# Designing an Antibody Fv Against a Bacterial Thioredoxin Domain-Containing Protein

The target is a thioredoxin domain-containing protein from bacteria, numbered from its first residue: MMPVKLRYFPIYAVVLATVLVGASPATAQVMKTPMVNKHLYSSTADAHADIAAALKQARLENKRVILDFGGDWCGDCQVLDIYMHQSPNAELVEKHFVVVHIDIGRFDKNTDVARTYNIPLNKGVPALAVLDARGKLLYSQKTGEFEDMRNMSSKSVTDFLNRWKA

The starting binder is an antibody Fv, with heavy and light chains each numbered straight through: VH: EVQLEQSGAELMKPGASVKISCKATGYNFPNNYTEWIKQRPGHSLEWIGEINPEDGDKYYNEKVKGKVTFTADASSNTAYMQLSSLTSEDSAVYYCARPSGQHSYWGQGTTLTVSS VL: DIELTQSPATLSVTPGDSVSLSCRASQSVDIELHWYQQKSHESPRLLIKYANLRLSGIPSRFSGSGSGTDFTLSINSVETEDFGVYFCQQKRLFTITFGGGTKLDIK

Computed backbone of the complex, before any changes:
């Protein structure tokens, strides 16, 4: 298979302001390299332990916790990760959040964890929840708001991060 | 409530150009790509491409390169697709859409007829 | 691009029959295969996402199965409102393609 459309291909989708003046339109800022399915979700991790560790870190660093329910097979989950590693999202995440990836298998794993945090997995993935440092649920994705990340801009993630940062 | 409302049917002569509009309501239009899909009578759906309304980033299927131009106006929540140098092969129903996931929404379609 | 091949092209049945529609991908799409129904003069309607996850409001007589490259949409006891064309669709990362469709006709 040949490389595809390139809009998602930089591993960290770094926007470079490369403008070559001429009759042509301004060059796109997004690096266009083939997207690689990253290992984001551990099939063997204990999600309860990971959440407990993230809450401890969030208390120490005055951050919030994002729970990211998904799977490595999930293209929209991969795009969300790419967008979270682009500026300004990367800086927002680093400064304000601890992100926990929770593997859902094929909609058949960690369903008890999803239920605890009011995530209806049948509404699609990636599905996000936000906790404060004490573990209070501040937000849970009820209607598949991020299911279609491949059809959404990086700014949609920026708006979310700004809304929920401490 | 999400809606995608397309402009009306067009009857055009070969060689002309046409611009089809798609007005979105009920979601954050600038933060979402708009997809365009072609369906010729008796044929399957063919993805034409997409546009990001916020920054104008756009992607075309190689099969329509040079035929199609996308634009969008984020302030009016409207996407546009222009087809140039029309031929009878361009006669089809054209959809704007968000075609995937639980939030998969399609416009009602715009019928384009190109005849001499 | 990932090509989707649907078979049969047309399936003629009597209401009450049970049917299976096939979609085969040219390379693996894992479970990211979706099924649409299109009735005459209407926009496509999403029925099943992620191979087997039925949307709210879709009758339980519709079910999907498969992963990787081979997928099936099953309709148990076809009803008169089910006649139309069924498309599979994949959106593996950067490629969005549709199958050629299976037309479900009254016999």

Every structure and every verdict on binding here is computed by structure prediction; none has been measured.

## The heavy chain's H1, H2 and H3 loops

Suppose heavy N31→S + N32→Y + Q102→E were introduced into the starting design. What would happen to its binding? It would probably weaken. Heavy N31, in H1, begins with backbone hydrogen bonds to the target's S153, packing against S156 and a hydrogen bond to D159. Serine keeps only faint contact in this area. Y32 gains packing on the target's M152, and E102, in H3, adds a salt bridge to K123 where glutamine had only packed. One plausible reason for the loss is that serine is too small to replace asparagine's contacts, but the three replacements are not separated. The starting design remains the current lead.

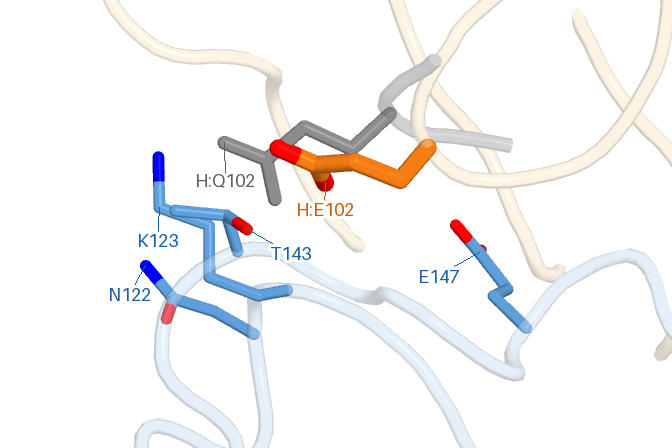
Heavy Q102→E near the target's N122, K123, T143 and E147, with the old side chain in gray, the new one in orange and target residues in blue. These views use one predicted model apiece and draw its polar contacts as dashes; the discussion ignores those that don't recur across predictions.

How would binding shift if the binder took on heavy D55→N? It would probably not shift. D55 sits in H2 and has no steady contact with the target, and neither does N55. Losing a negative charge here presumably matters little because nothing on the target is relying on it. Small changes appear elsewhere: light F94 picks up packing on K32, while heavy H103 loses its packing on T143. The lead stays as it was.

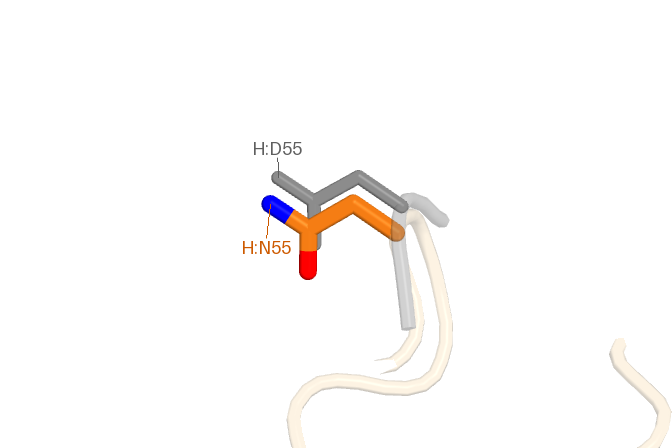
Heavy D55→N, with no target residue close enough to be drawn.

## The light-chain face and the H1 aromatics

Is the light Y50→K + L93→W variant better, worse or the same as the current lead for binding the target? Much worse, by prediction. Light Y50, in L2, packs on the target's W73, F107 and E147 and hydrogen-bonds to E147. L93, in L3, only grazes M35 and R150. With both replaced, the model finds no dependable placement for the binder, so there are no new contacts to compare. Lysine could offer E147 an opposite charge, but it lacks the aromatic ring that sits against W73 and F107, which may be part of the problem. L93→W could also contribute. The lead is unchanged.

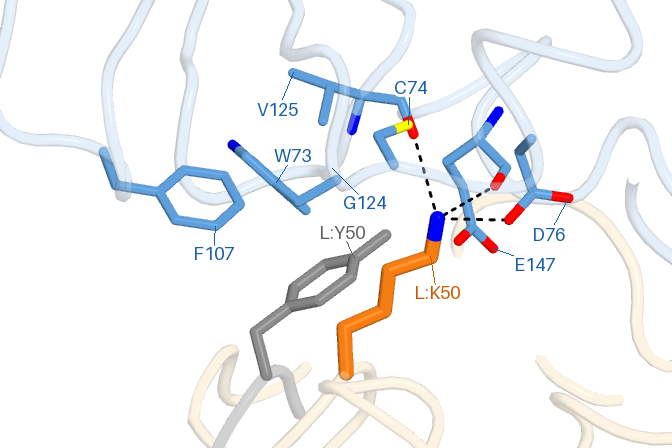
Light Y50→K near the target's W73, C74, D76, F107, G124, V125 and E147.

What is the expected affinity change for heavy N32→F + Y33→F + E54→N? An increase. F32 now packs on the target's M152, which N32 hardly reached. F33 keeps the backbone hydrogen bond to N151 and the packing on N151 and M152, and adds packing on K32. In H2, N54 still packs on K155, as E54 did. Elsewhere, heavy E35 gains a hydrogen bond to N151, though contacts from Q102 to E147 and from H103 to T143 disappear. Greasy phenylalanines plausibly suit the methionine, but the gain belongs to the trio as a whole. This design becomes the current lead.

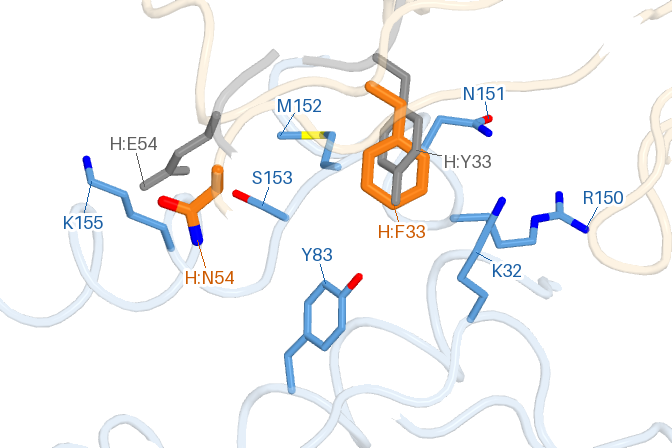
Heavy Y33→F and E54→N near the target's K32, Y83, R150, N151, M152, S153 and K155.

Suppose heavy F33→D + D55→G and light Y50→L were introduced into this new lead. What would happen to its binding? It would likely weaken by a large margin. F33 has been packing on K32, N151 and M152, while light Y50 packs on W73, F107, G124's neighbor V125 by way of a backbone hydrogen bond, and E147. D55 touches nothing steadily. Once again the model offers no trustworthy placement. Aspartate replaces an apolar ring beside M152 with a charge, and leucine gives up tyrosine's ring and hydroxyl; either loss could hurt, and this design cannot say which dominates. The lead carries on unchanged.

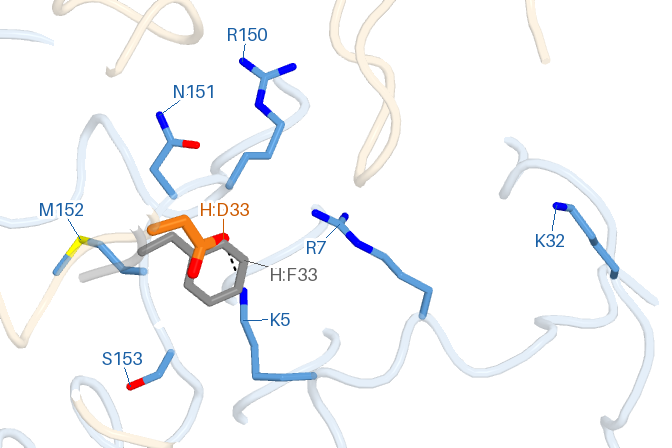
Heavy F33→D near the target's K5, R7, K32, R150, N151, M152 and S153.

## Around K155, R150 and D159

How would binding shift if the binder took on heavy N54→D + light K91→S? It would probably weaken. D54 still packs on the target's K155. Light K91, in L3, has a backbone hydrogen bond to R150 and a side-chain hydrogen bond to N151; S91 keeps the first and loses the second, perhaps because serine is so much shorter. The binder also shifts on the target, and several other links go, including light E32's salt bridge to R150 and light Y50's hydrogen bond to E147. The pair leaves the blame undivided, and the lead stays put.

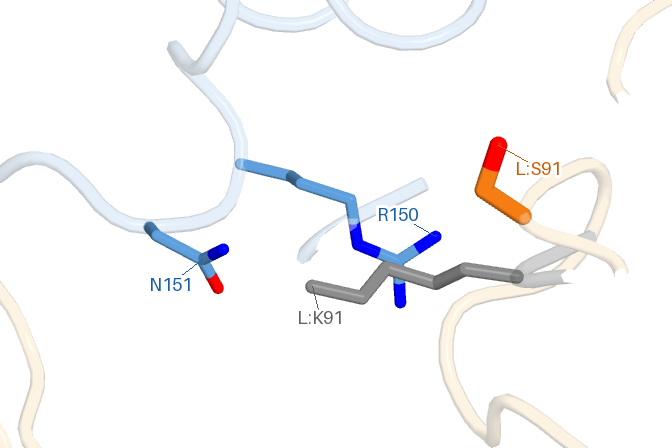
Light K91→S near the target's R150 and N151.

Is the heavy N31→H variant better, worse or the same as the current lead? Better, the model predicts. H31 keeps the backbone hydrogen bond with the target's S153, the packing on S156 and the hydrogen bond to D159, and adds packing on K155 and D159. Histidine's larger ring likely covers more of this patch than asparagine can. The binder also settles slightly differently, bringing heavy P30 against K155, light L53 against N122 and light S56 into a hydrogen bond with K123. As the only replacement, N31→H earns the credit, directly or through that shift. It joins the current lead.

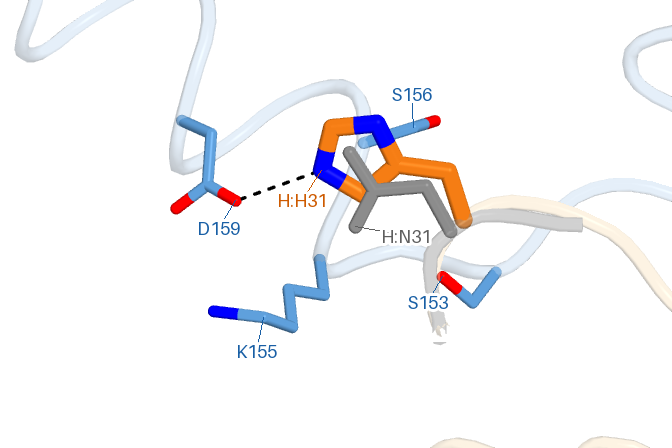
Heavy N31→H near the target's S153, K155, S156 and D159, with the old binder laid onto the new pose.

## The heavy chain from H3 to its outer edge

What is the expected affinity change for heavy N52→D + S100→P + Q102→E? None to speak of. D52, in H2, now packs on the target's S153, which N52 only brushed. P100, in H3, stays as loosely placed near D148 as S100 was. E102 exchanges a hydrogen bond to K123 for a salt bridge and loses packing on T143. Meanwhile the pose moves, and heavy E35 and E50 both lose hydrogen bonds to N151. The gains and losses may simply cancel. The lead is kept.

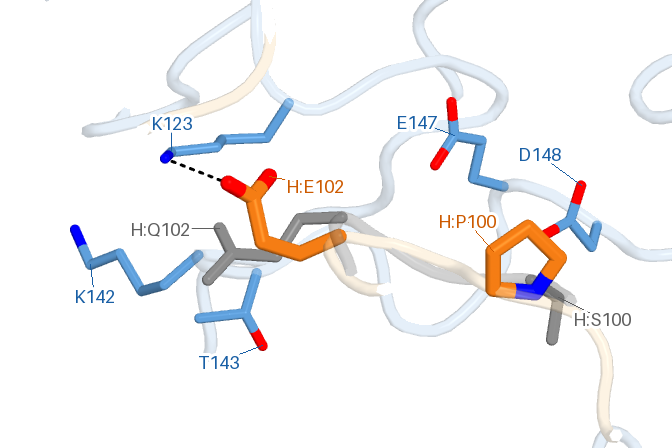
Heavy S100→P and Q102→E near the target's K123, K142, T143, E147 and D148.

Suppose heavy Y59→H + light R92→K were introduced. What would happen to binding? Probably little change at all. Heavy Y59, at the end of H2, has only a glancing contact with the target's R7, and H59 has no steady contact. Light R92, in L3, lies loosely by W73 and R150; K92 stays near R150 alone. With so little contact at either position, there is presumably little to lose. The lead remains the same.

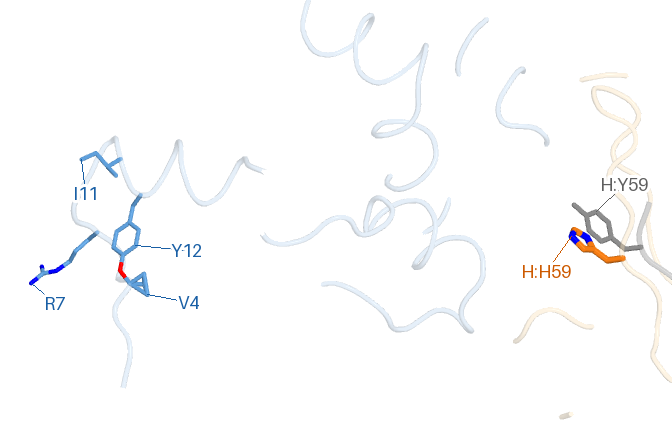
Heavy Y59→H near the target's V4, R7, I11 and Y12.

How would binding shift with heavy H31→N + N54→E, which restores the starting residues at both positions? It would likely weaken. N31 keeps its backbone hydrogen bond with the target's S153 and its packing on S156, but loses the packing on K155 and D159 and the hydrogen bond to D159. E54 still packs on K155 and gains a hydrogen bond to S153. Asparagine's smaller side chain probably leaves part of the patch uncovered, in line with the single replacement at 31, though E54 could also play a part. The lead keeps H31 and N54.

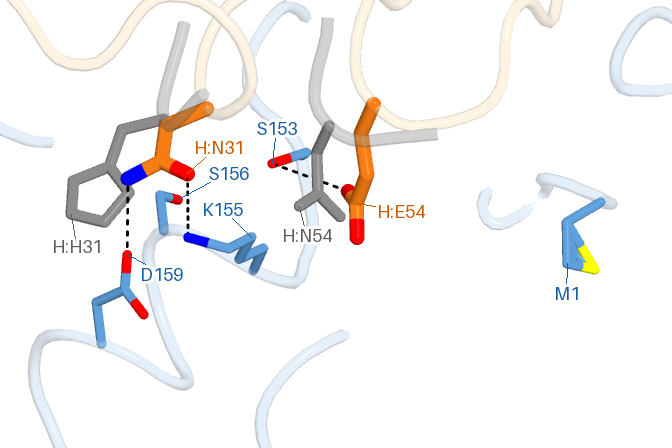
Heavy H31→N and N54→E near the target's M1, S153, K155, S156 and D159.

## L2, L3 and the heavy chain's H1 edge

Is the heavy D55→E + light L53→G + S56→P variant better, worse or the same? Worse, by prediction. Light L53, in L2, packs on the target's F107 and N122, and G53 reaches neither. P56 loses S56's hydrogen bond to K123. Heavy E55 makes only light contact around S153 to K155. Glycine has no side chain to pack with, which probably accounts for some of the loss, but the pose also shifts and light Y50 loses its hydrogen bond to E147. The lead does not change.

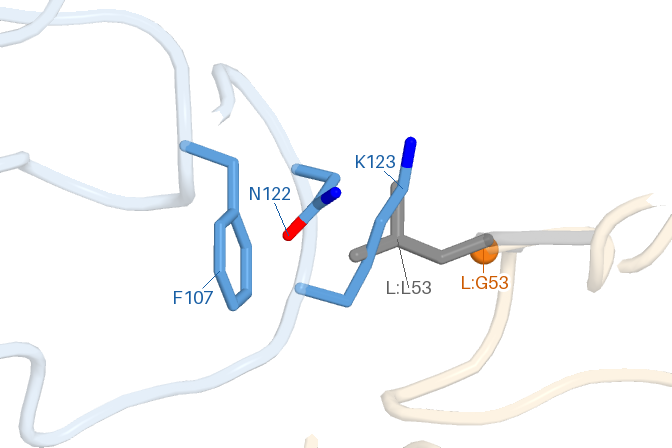
Light L53→G near the target's F107, N122 and K123.

What is the expected affinity change for heavy P30→T + N54→D? An increase. T30, in H1, keeps its backbone hydrogen bond to the target's S153 but gives up packing on K155. D54 packs on K155 just as N54 did. The pose shifts, and heavy Q102 loses packing on T143. These contacts do not explain the gain. Aspartate's charge is opposite to K155's, but so is that of glutamate, which appeared in a weaker pair, so charge alone is not a sufficient answer. Both replacements enter the current lead.

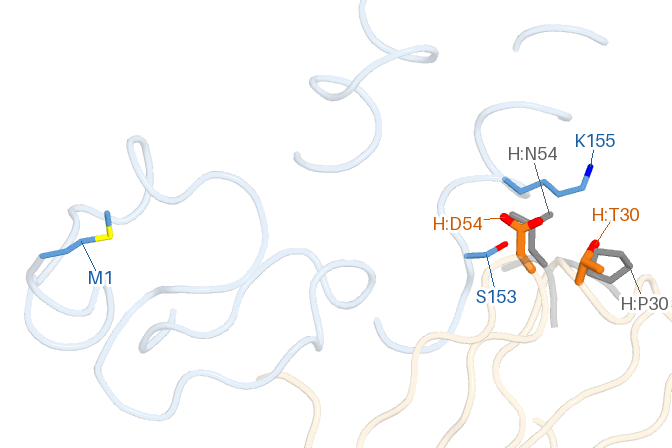
Heavy P30→T and N54→D near the target's M1, S153 and K155.

Suppose light K91→I + F94→S were introduced. What would happen to binding? It would probably weaken. K91 now has a salt bridge with the target's D148 and a hydrogen bond to N151, as well as its backbone hydrogen bond and packing on R150. I91 keeps only the two contacts with R150. F94 packs on R150 too, and S94 loses that. An uncharged isoleucine cannot pair with D148, a likely part of the loss, though F94→S may share it. The lead stands.

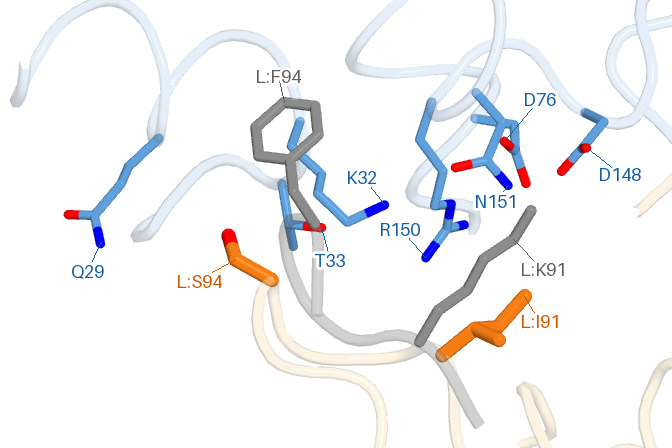
Light K91→I and F94→S near the target's Q29, K32, T33, D76, D148, R150 and N151.

## The K123 corner

How would binding shift if the binder took on heavy Q102→E alone? It would probably not shift. E102 keeps packing on the target's K123 and adds a salt bridge to it. In exchange, the backbone hydrogen bond to E147 gives way to one with T143, and heavy G101 loses its backbone hydrogen bond to D148. The new charge pairing may be offset by these losses. The lead keeps Q102.

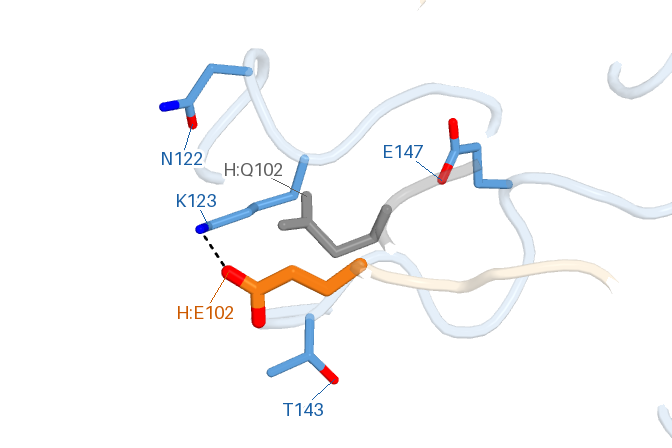
Heavy Q102→E near the target's N122, K123, T143 and E147.

The best design overall therefore carries heavy P30→T + N31→H + N32→F + Y33→F + E54→D relative to the start, and its predicted binding is far stronger: VH: EVQLEQSGAELMKPGASVKISCKATGYNFTHFFTEWIKQRPGHSLEWIGEINPDDGDKYYNEKVKGKVTFTADASSNTAYMQLSSLTSEDSAVYYCARPSGQHSYWGQGTTLTVSS VL: DIELTQSPATLSVTPGDSVSLSCRASQSVDIELHWYQQKSHESPRLLIKYANLRLSGIPSRFSGSGSGTDFTLSINSVETEDFGVYFCQQKRLFTITFGGGTKLDIK

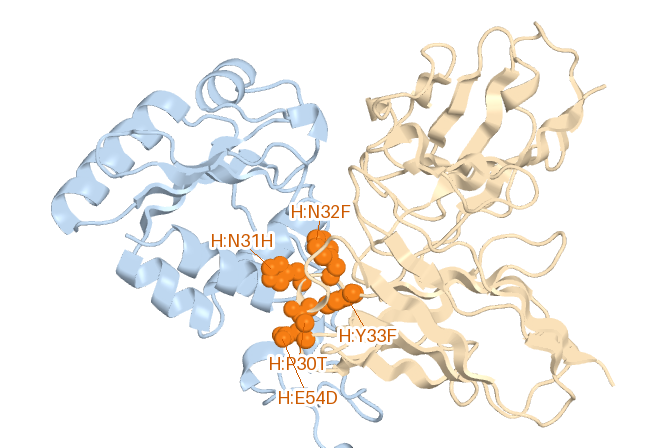
The whole final complex, with the target in pale blue, the binder in pale orange and the side chains that differ from the start as orange spheres.

## What this target wants from a binder

The predictions favor a heavy H1 loop that fills the surface from N151 to D159. Position 31 has the clearest lesson: histidine outperforms asparagine on its own, covering K155, S156 and D159. Positions 32 and 33 favor phenylalanine beside M152, although those two arrived together with a change at 54. Threonine at 30 and aspartate at 54 belong to the best design, but their separate effects are unknown.

On the light chain, the predictions favor an aromatic tyrosine at 50, against W73 and F107, and an apolar leucine at 53, against F107. They also favor a long, positively charged lysine at 91, within reach of D148 and N151. Each of these was replaced only in company, so the evidence is suggestive. Light D30, E32 and K49 form modelled salt bridges with R106, R150 and E147; they were never varied, and keeping them is the cautious choice.

Heavy 102 tolerates either glutamine or glutamate, and heavy 55 accepts asparagine. What the predictions advise against is trimming the H1 contacts at 31, putting a charge at heavy 33, or giving up the ring at light 50.